# Substitutions in a minibinder against a Gordonia hydrolase

Our target was an alpha/beta hydrolase family protein from an unclassified Gordonia.

Target sequence, possibly a single domain: EYRRVDLDGGGRSGGGWPQTGRDVLAALAALDGPVAEQLGLAGIAVDRRDVAVVGHSAGGQLAVWAVAHLGARTQRHRITTVVPQSAVLDFTVPDVRDKASVVALLGATYAEAPQRYRDASPAHGPISDALIAVVHTTQDQSVPVERSRQYVQTMAERGQRVTLTEVPGDHAAFLDLRSAAHRQTLRTLGR

Starting minibinder, 65 residues: HRRRRYRIIITISLLIIIIRRKIRITFTFVLVPRDDPDDVIIIDYVIEKSDGDDERSLSMKRIKS

Predicted structure:
Amino acid sequence: EYRRVDLDGGGRSGGGWPQTGRDVLAALAALDGPVAEQLGLAGIAVDRRDVAVVGHSAGGQLAVWAVAHLGARTQRHRITTVVPQSAVLDFTVPDVRDKASVVALLGATYAEAPQRYRDASPAHGPISDALIAVVHTTQDQSVPVERSRQYVQTMAERGQRVTLTEVPGDHAAFLDLRSAAHRQTLRTLGR
Amino acid sequence: HRRRRYRIIITISLLIIIIRRKIRITFTFVLVPRDDPDDVIIIDYVIEKSDGDDERSLSMKRIKS
């Protein structure tokens, strides 16, 4: 879930790529640092070999991208599962690449930086040992389910462990705890 | 007594506020015990990026029904 506003022609929002991607990588690595410190002080033991990462819409792009670039692990933790939910997985697609929010995230238009758009897109990035368990709502009018169908087909052909589960609902259904989208996410996480 | 083990589920949320030139990324670390689904620990780690400024914060709370 996110909010969009048009960019002016001369300014950039506080984003940019790869800077934002690096910040996400560092935040996941916080499992080994400040997060681990807080858990240790509280006497909380965690299963370091079974971490899951979930992201909705653009958060799903960040989730898949970051886990792939970490090689599905931090120094002390293994990431076994990534669950992109109605996610934007390819920024190079014409009806995606020109969106103001995408331009703001990447800090350039597609015409200015076509390789940056590829580098930020999980569909064109590395694979990892994690399972990418894609969940997509079939009545999603913000991100058509066909985007996930194509992603899964392409990535499976490249050797990525990947699945797709389609569920009824719209783009925001994942936020409703009673929805099929939320229940499927829990099932995918083994809950 | 025995030591409870928690599974870590990280939820990533991205908010782009173009008019204010801000990006907010929230990492919610949801710790779920395998044997008590009502004893959940939540750690929020938030990055806010704006014109030349990055702000980071971390908070933790425990939810027990």

Every structure and binding effect here was a computational prediction, with no experimental measurement behind it.

## I19E and D44T

The first mutant combined I19E, in a binder loop, with D44T, in its third strand, and ranked higher than the starting design. Neither position touched the target consistently, before or after, so the contacts offered no explanation, and we could not credit either substitution alone. Both were carried forward in our reference, the best design so far.

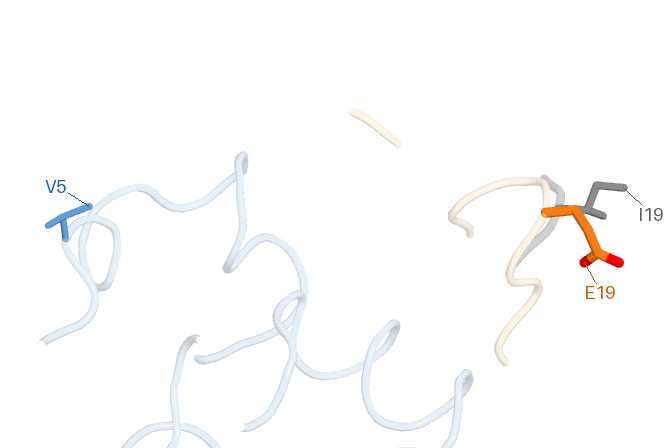
Binder substitution I19E near target V5, with the old side chain in gray, the new one in orange and the target in blue. The close-ups each come from a single predicted structure, whose polar contacts are dashed; the discussion ignores those that don't recur across predictions.

## I41T

With I41T, in the third strand, predicted binding was essentially unchanged. The smaller, more polar threonine leaned against target I44 just as isoleucine had, which suggested that this contact did not need a fully hydrophobic partner. The reference kept its isoleucine.

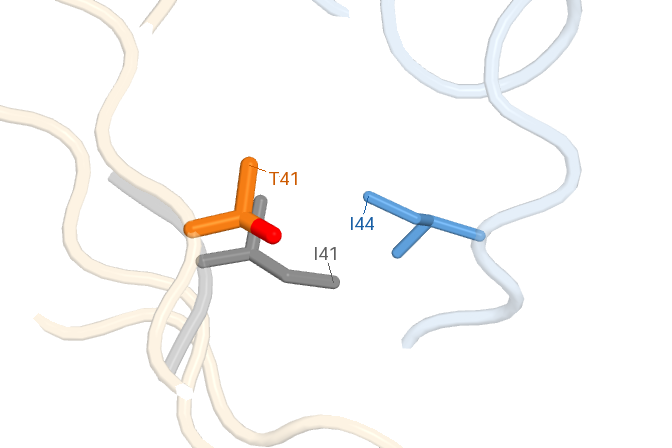
I41T on the binder, beside target I44.

## I17E

I17E was predicted to be harmless, though no improvement. Position 17 lay in the first strand but had no lasting contact with the target as either residue, which probably let it accept a charge. We did not carry it forward.

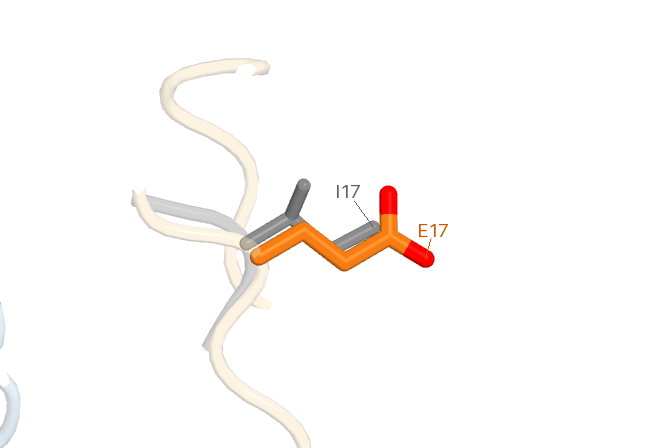
Binder substitution I17E, with no target residue near enough to be drawn.

## R21K and R34S

Pairing R21K in the second strand with R34S in a loop left computed binding about level. Both arginines had formed salt bridges in the starting model, but neither engaged the target steadily in the reference, and nor did their replacements. There may have been little to lose. The reference stood.

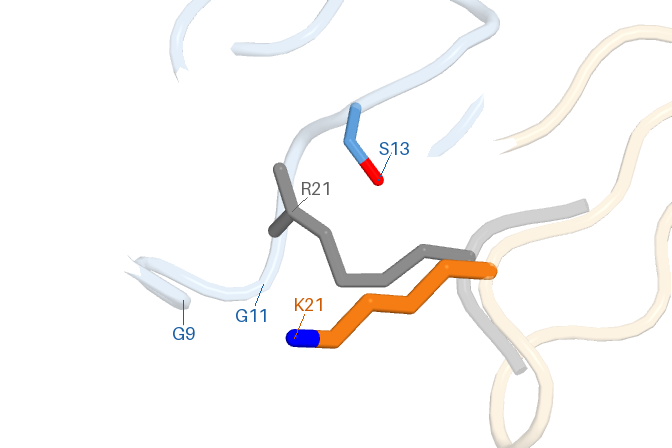
R21K on the binder, with target G9, G11 and S13.

## Y6I

Y6I, in the loop leading into the first strand, brought a predicted loss. The tyrosine had rested against target I44 while its backbone hydrogen-bonded to target A45 and D47. Isoleucine only grazed target V46 and D47, and those backbone bonds were gone, as was one from binder R5 to target V46. So a side chain may matter for how it seats the main chain. New hydrogen bonds from binder R7 to target T80 and T81 evidently did not compensate, and Y6 stayed.

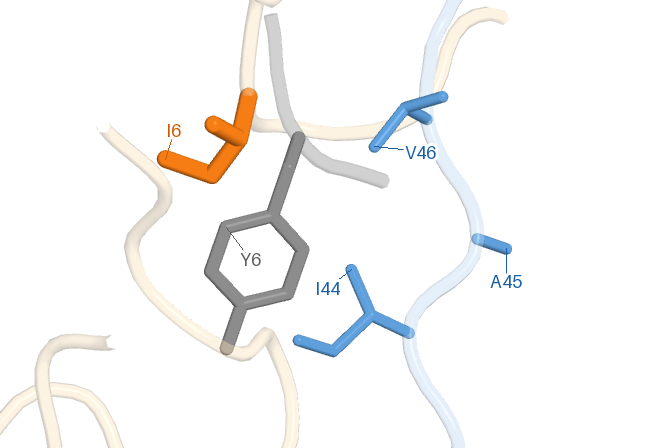
Y6I on the binder, alongside target I44, A45 and V46.

## T11V and S50V

The mutant carrying T11V in the first strand and S50V in the third ranked alongside the reference. Position 11 only brushed target V54 as either residue, and position 50 had no regular partner on the target. Valine generally suits strands, but here it found nothing new to bury itself against. Neither substitution was retained.

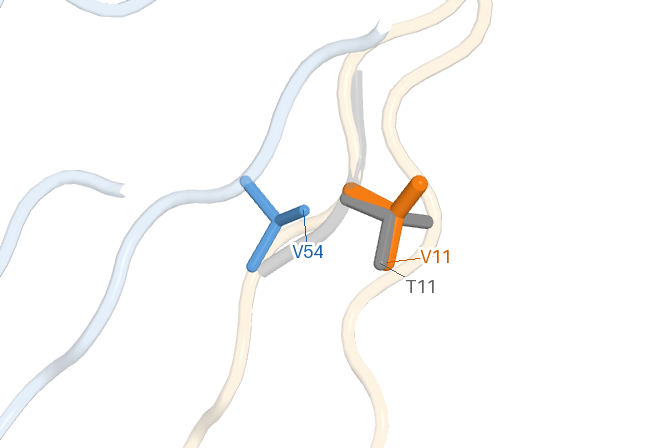
T11V on the binder, next to target V54.

## F27Y and L58F

Computed binding went down when F27Y, in the second strand, came with L58F, in the fourth. Binder F27 had covered V24, A27 and L28 on a target helix, and tyrosine kept only the first two. Position 58 shifted from target P34 to Q38, while binder L31 and I43 both lost hold of target L39. A hydroxyl might sit poorly on that nonpolar helix face, or the larger residue at 58 might have disturbed the packing. We could not separate the two, and both were dropped.

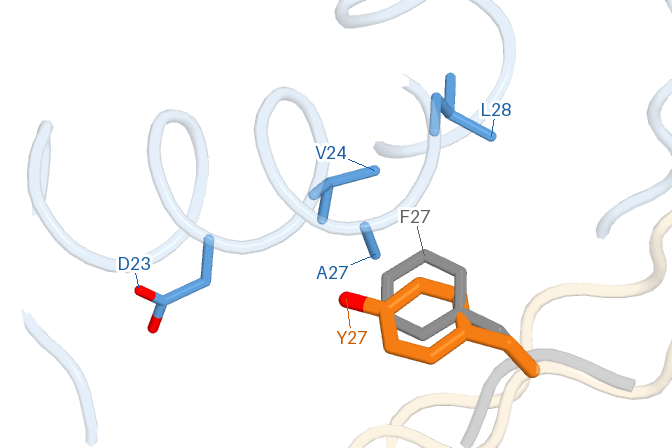
F27Y on the binder, facing target D23, V24, A27 and L28.

## L31A

For L31A, in the binder's second strand, predicted binding was stronger. Leucine had pressed against target L39, whereas alanine made only glancing contact with target L39 and I44. But look at the neighbors: binder I8 and I41 now reached target L39, and binder I43 reached target Q38. Trimming one side chain seemed to let the others settle closer to this helix. This mutant became the reference.

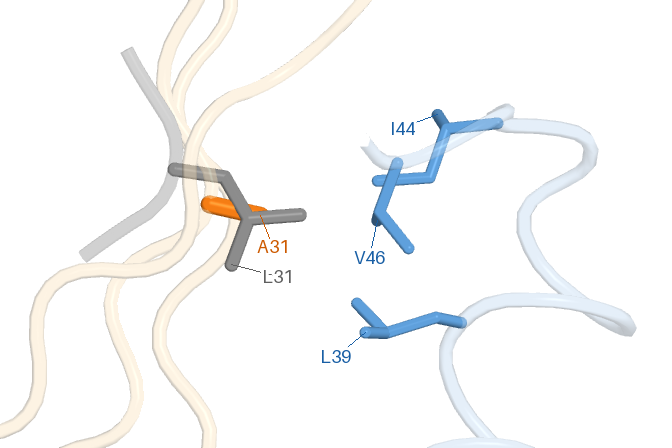
L31A on the binder, with target L39, I44 and V46.

## I8F

I8F, in the first strand, was predicted to be harmful. Isoleucine had nestled among target L31, L39, V46 and V51, with backbone hydrogen bonding to target A52. Phenylalanine kept all of this and added target V35, but binder F27 lost target L28 and binder I43 lost target Q38. The ring may have crowded an already filled space at its neighbors' expense. We kept I8.

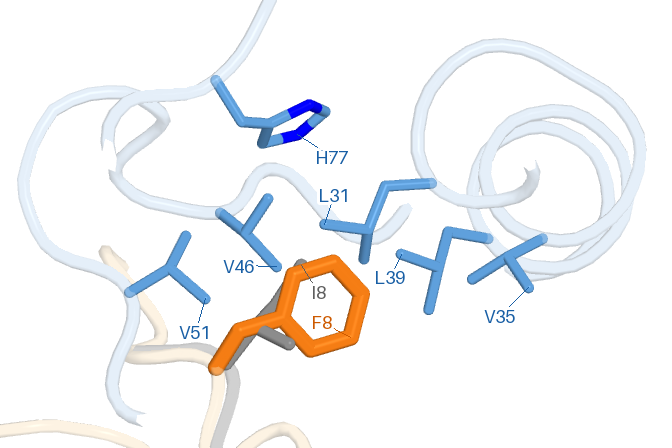
I8F on the binder, among target L31, V35, L39, V46 and V51.

## I18T and F29I

Together, I18T in a loop and F29I in the second strand ranked lower. Binder I18 had lain against target A100, while threonine merely skimmed target A100, S101 and A104. Binder F29 had spanned target L31 and V35, while isoleucine reached only V35. Binder I8, I10 and I43 also shed hydrophobic contacts. Thinner nonpolar coverage was a plausible cause, though we could not assign it to one substitution. The reference was unchanged.

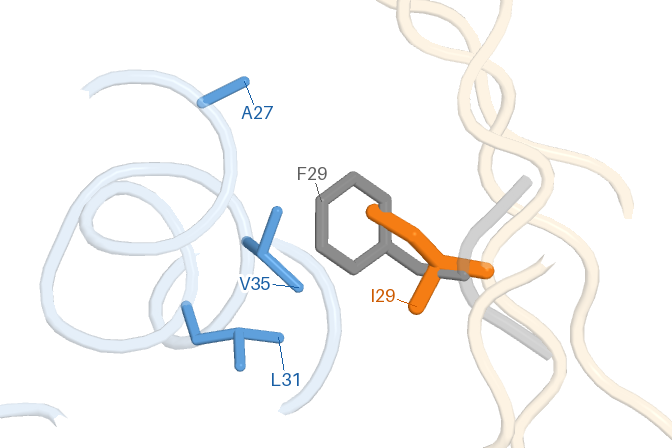
F29I on the binder, opposite target A27, L31 and V35.

## L14F

Predicted binding was weaker with L14F, in the first strand. Phenylalanine met the same target residues as leucine, A58, L62 and L105. Around it, however, binder I18 came away from target A100, I23 from target L105, and Y45 from target L7. The added bulk perhaps pushed the surrounding binder outward without reaching anything new. Leucine remained.

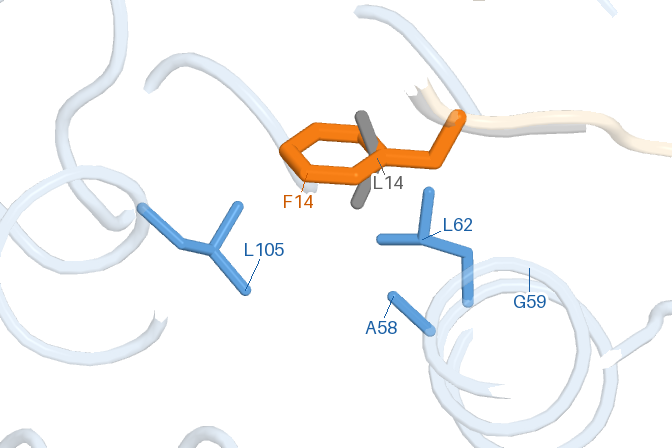
L14F on the binder, with target A58, G59, L62 and L105.

## L14I

At the same position, L14I gave neither a predicted gain nor a loss. Isoleucine held on to target A58 and L62 but no longer reached L105. Elsewhere, binder I25 picked up target L62 and binder I10 let go of target L31. An aliphatic side chain of leucine's size apparently fitted well enough even with different branching. The reference still carried L14.

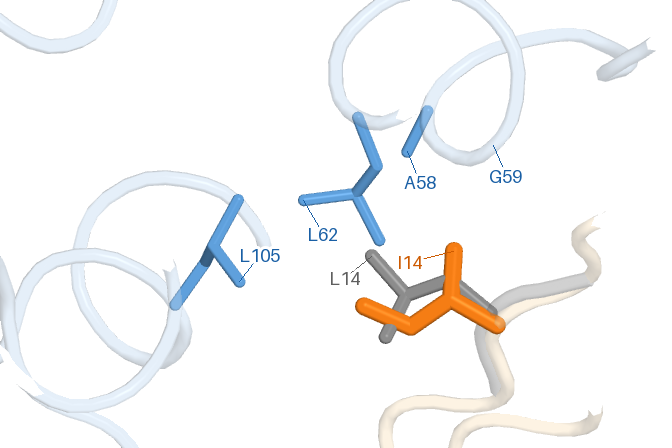
L14I on the binder, near target A58, G59, L62 and L105.

## K49Y

Computed binding held roughly steady with K49Y, in the third strand. Lysine had formed a salt bridge with target D23, hydrogen-bonded to the backbone of target G14, and lain along target G14 and T20. Tyrosine hydrogen-bonded to D23 instead and covered G14, G15 and T20. It looked like an even trade of charge pairing for a neutral hydrogen bond and broader packing. We stayed with lysine.

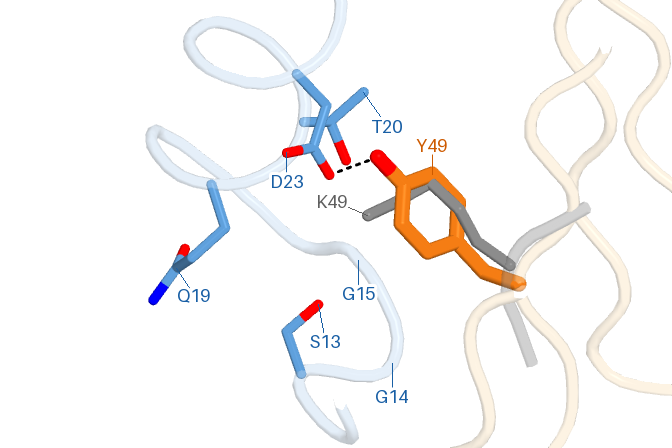
K49Y on the binder, beside target G14, G15, T20 and D23.

## I12L

The I12L mutant, changed in the first strand, ranked about the same as the reference. Leucine preserved the backbone hydrogen bonding to target V54 and the packing against target L62 and A63, although it gave up target V53. Keeping the strand pairing and the hydrophobic volume was seemingly enough. It was not adopted.

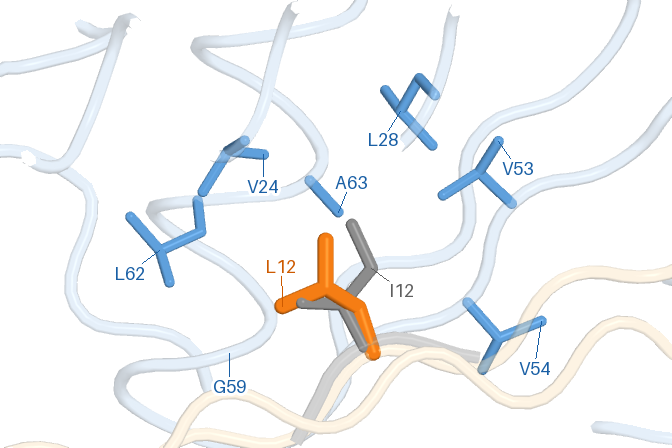
I12L on the binder, with target V53, V54, L62 and A63.

## I43L

I43L, in the third strand, produced a predicted loss. Both isomers touched target V35, Q38 and L39, so the direct contacts did not explain it. Binder I8 did lose target L39, while binder L58 regained target P34. Isoleucine's branch close to the backbone favors strands and may have supported the local packing better. The reference kept I43.

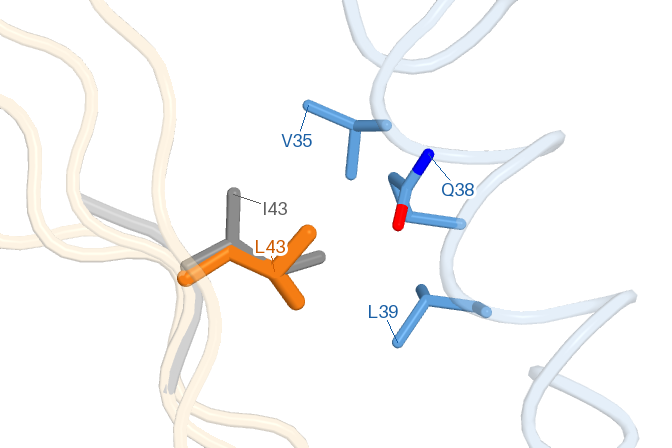
I43L on the binder, against target V35, Q38 and L39.

## L14P

L14P sent computed binding down. Proline stayed against target A58 and L62, and exchanged leucine's contact with L105 for one with G59. Along the same strand, binder I8 lost target L39, I10 lost target L31, and I16 lost target S101. Since isoleucine had given up L105 without a predicted cost, the likelier cause was strand distortion by proline, which restricts the backbone and lacks an amide hydrogen. It was discarded.

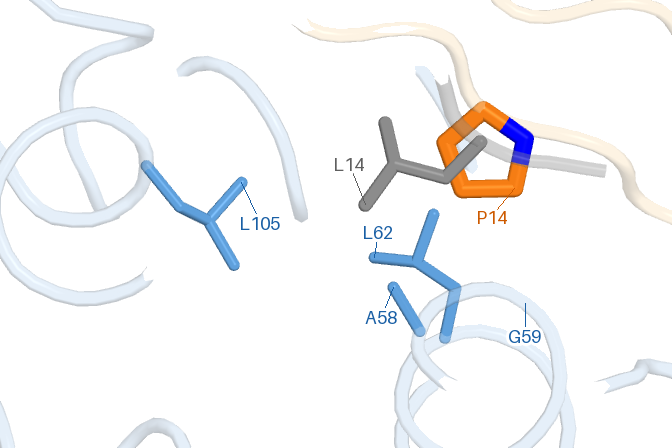
L14P on the binder, with target A58, G59, L62 and L105.

## The design with I19E, L31A and D44T

The best design overall carried I19E, L31A and D44T. It ranked far higher than the start, and its interface was predicted with confidence.

Final sequence: HRRRRYRIIITISLLIIIERRKIRITFTFVAVPRDDPDDVIIITYVIEKSDGDDERSLSMKRIKS

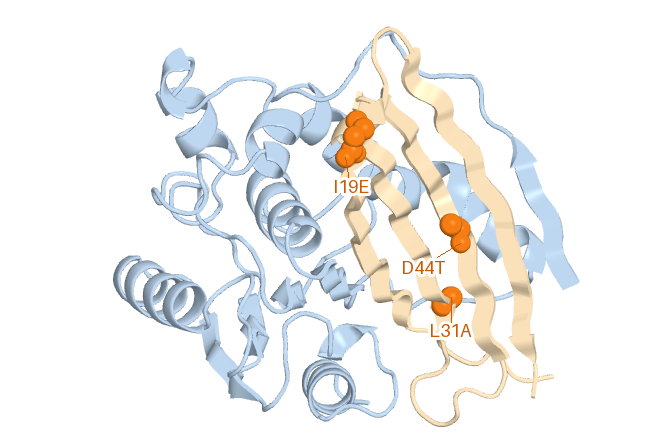
The final complex, with the target in pale blue, the binder in pale orange and the side chains that differ from the start as orange spheres.

So what did this target want? The predictions favored a binder strand paired with the target's own, with I8, I10 and I12 hydrogen-bonding through their backbones to target A52 and V54, and Y6 securing the approach at target A45 and D47. They favored medium-sized aliphatic side chains along that strand: isoleucine at 8, and isoleucine or leucine at 12 and 14.

Against the target helices from V24 to L39, the preferred binder had phenylalanines at 27 and 29, though these were only varied in paired substitutions, along with isoleucine at 43 and a small alanine at 31 that appeared to leave its neighbors room. Around this core, binder R7 paired with target D50, and K49 and R56 with target D23, although tyrosine served about as well at 49.

The predictions argued against phenylalanine at binder positions 8 and 14, proline at 14, isoleucine at 6 and leucine at 43. Above all, they favored side chains that let their neighbors pack, even when that meant touching less of the target themselves.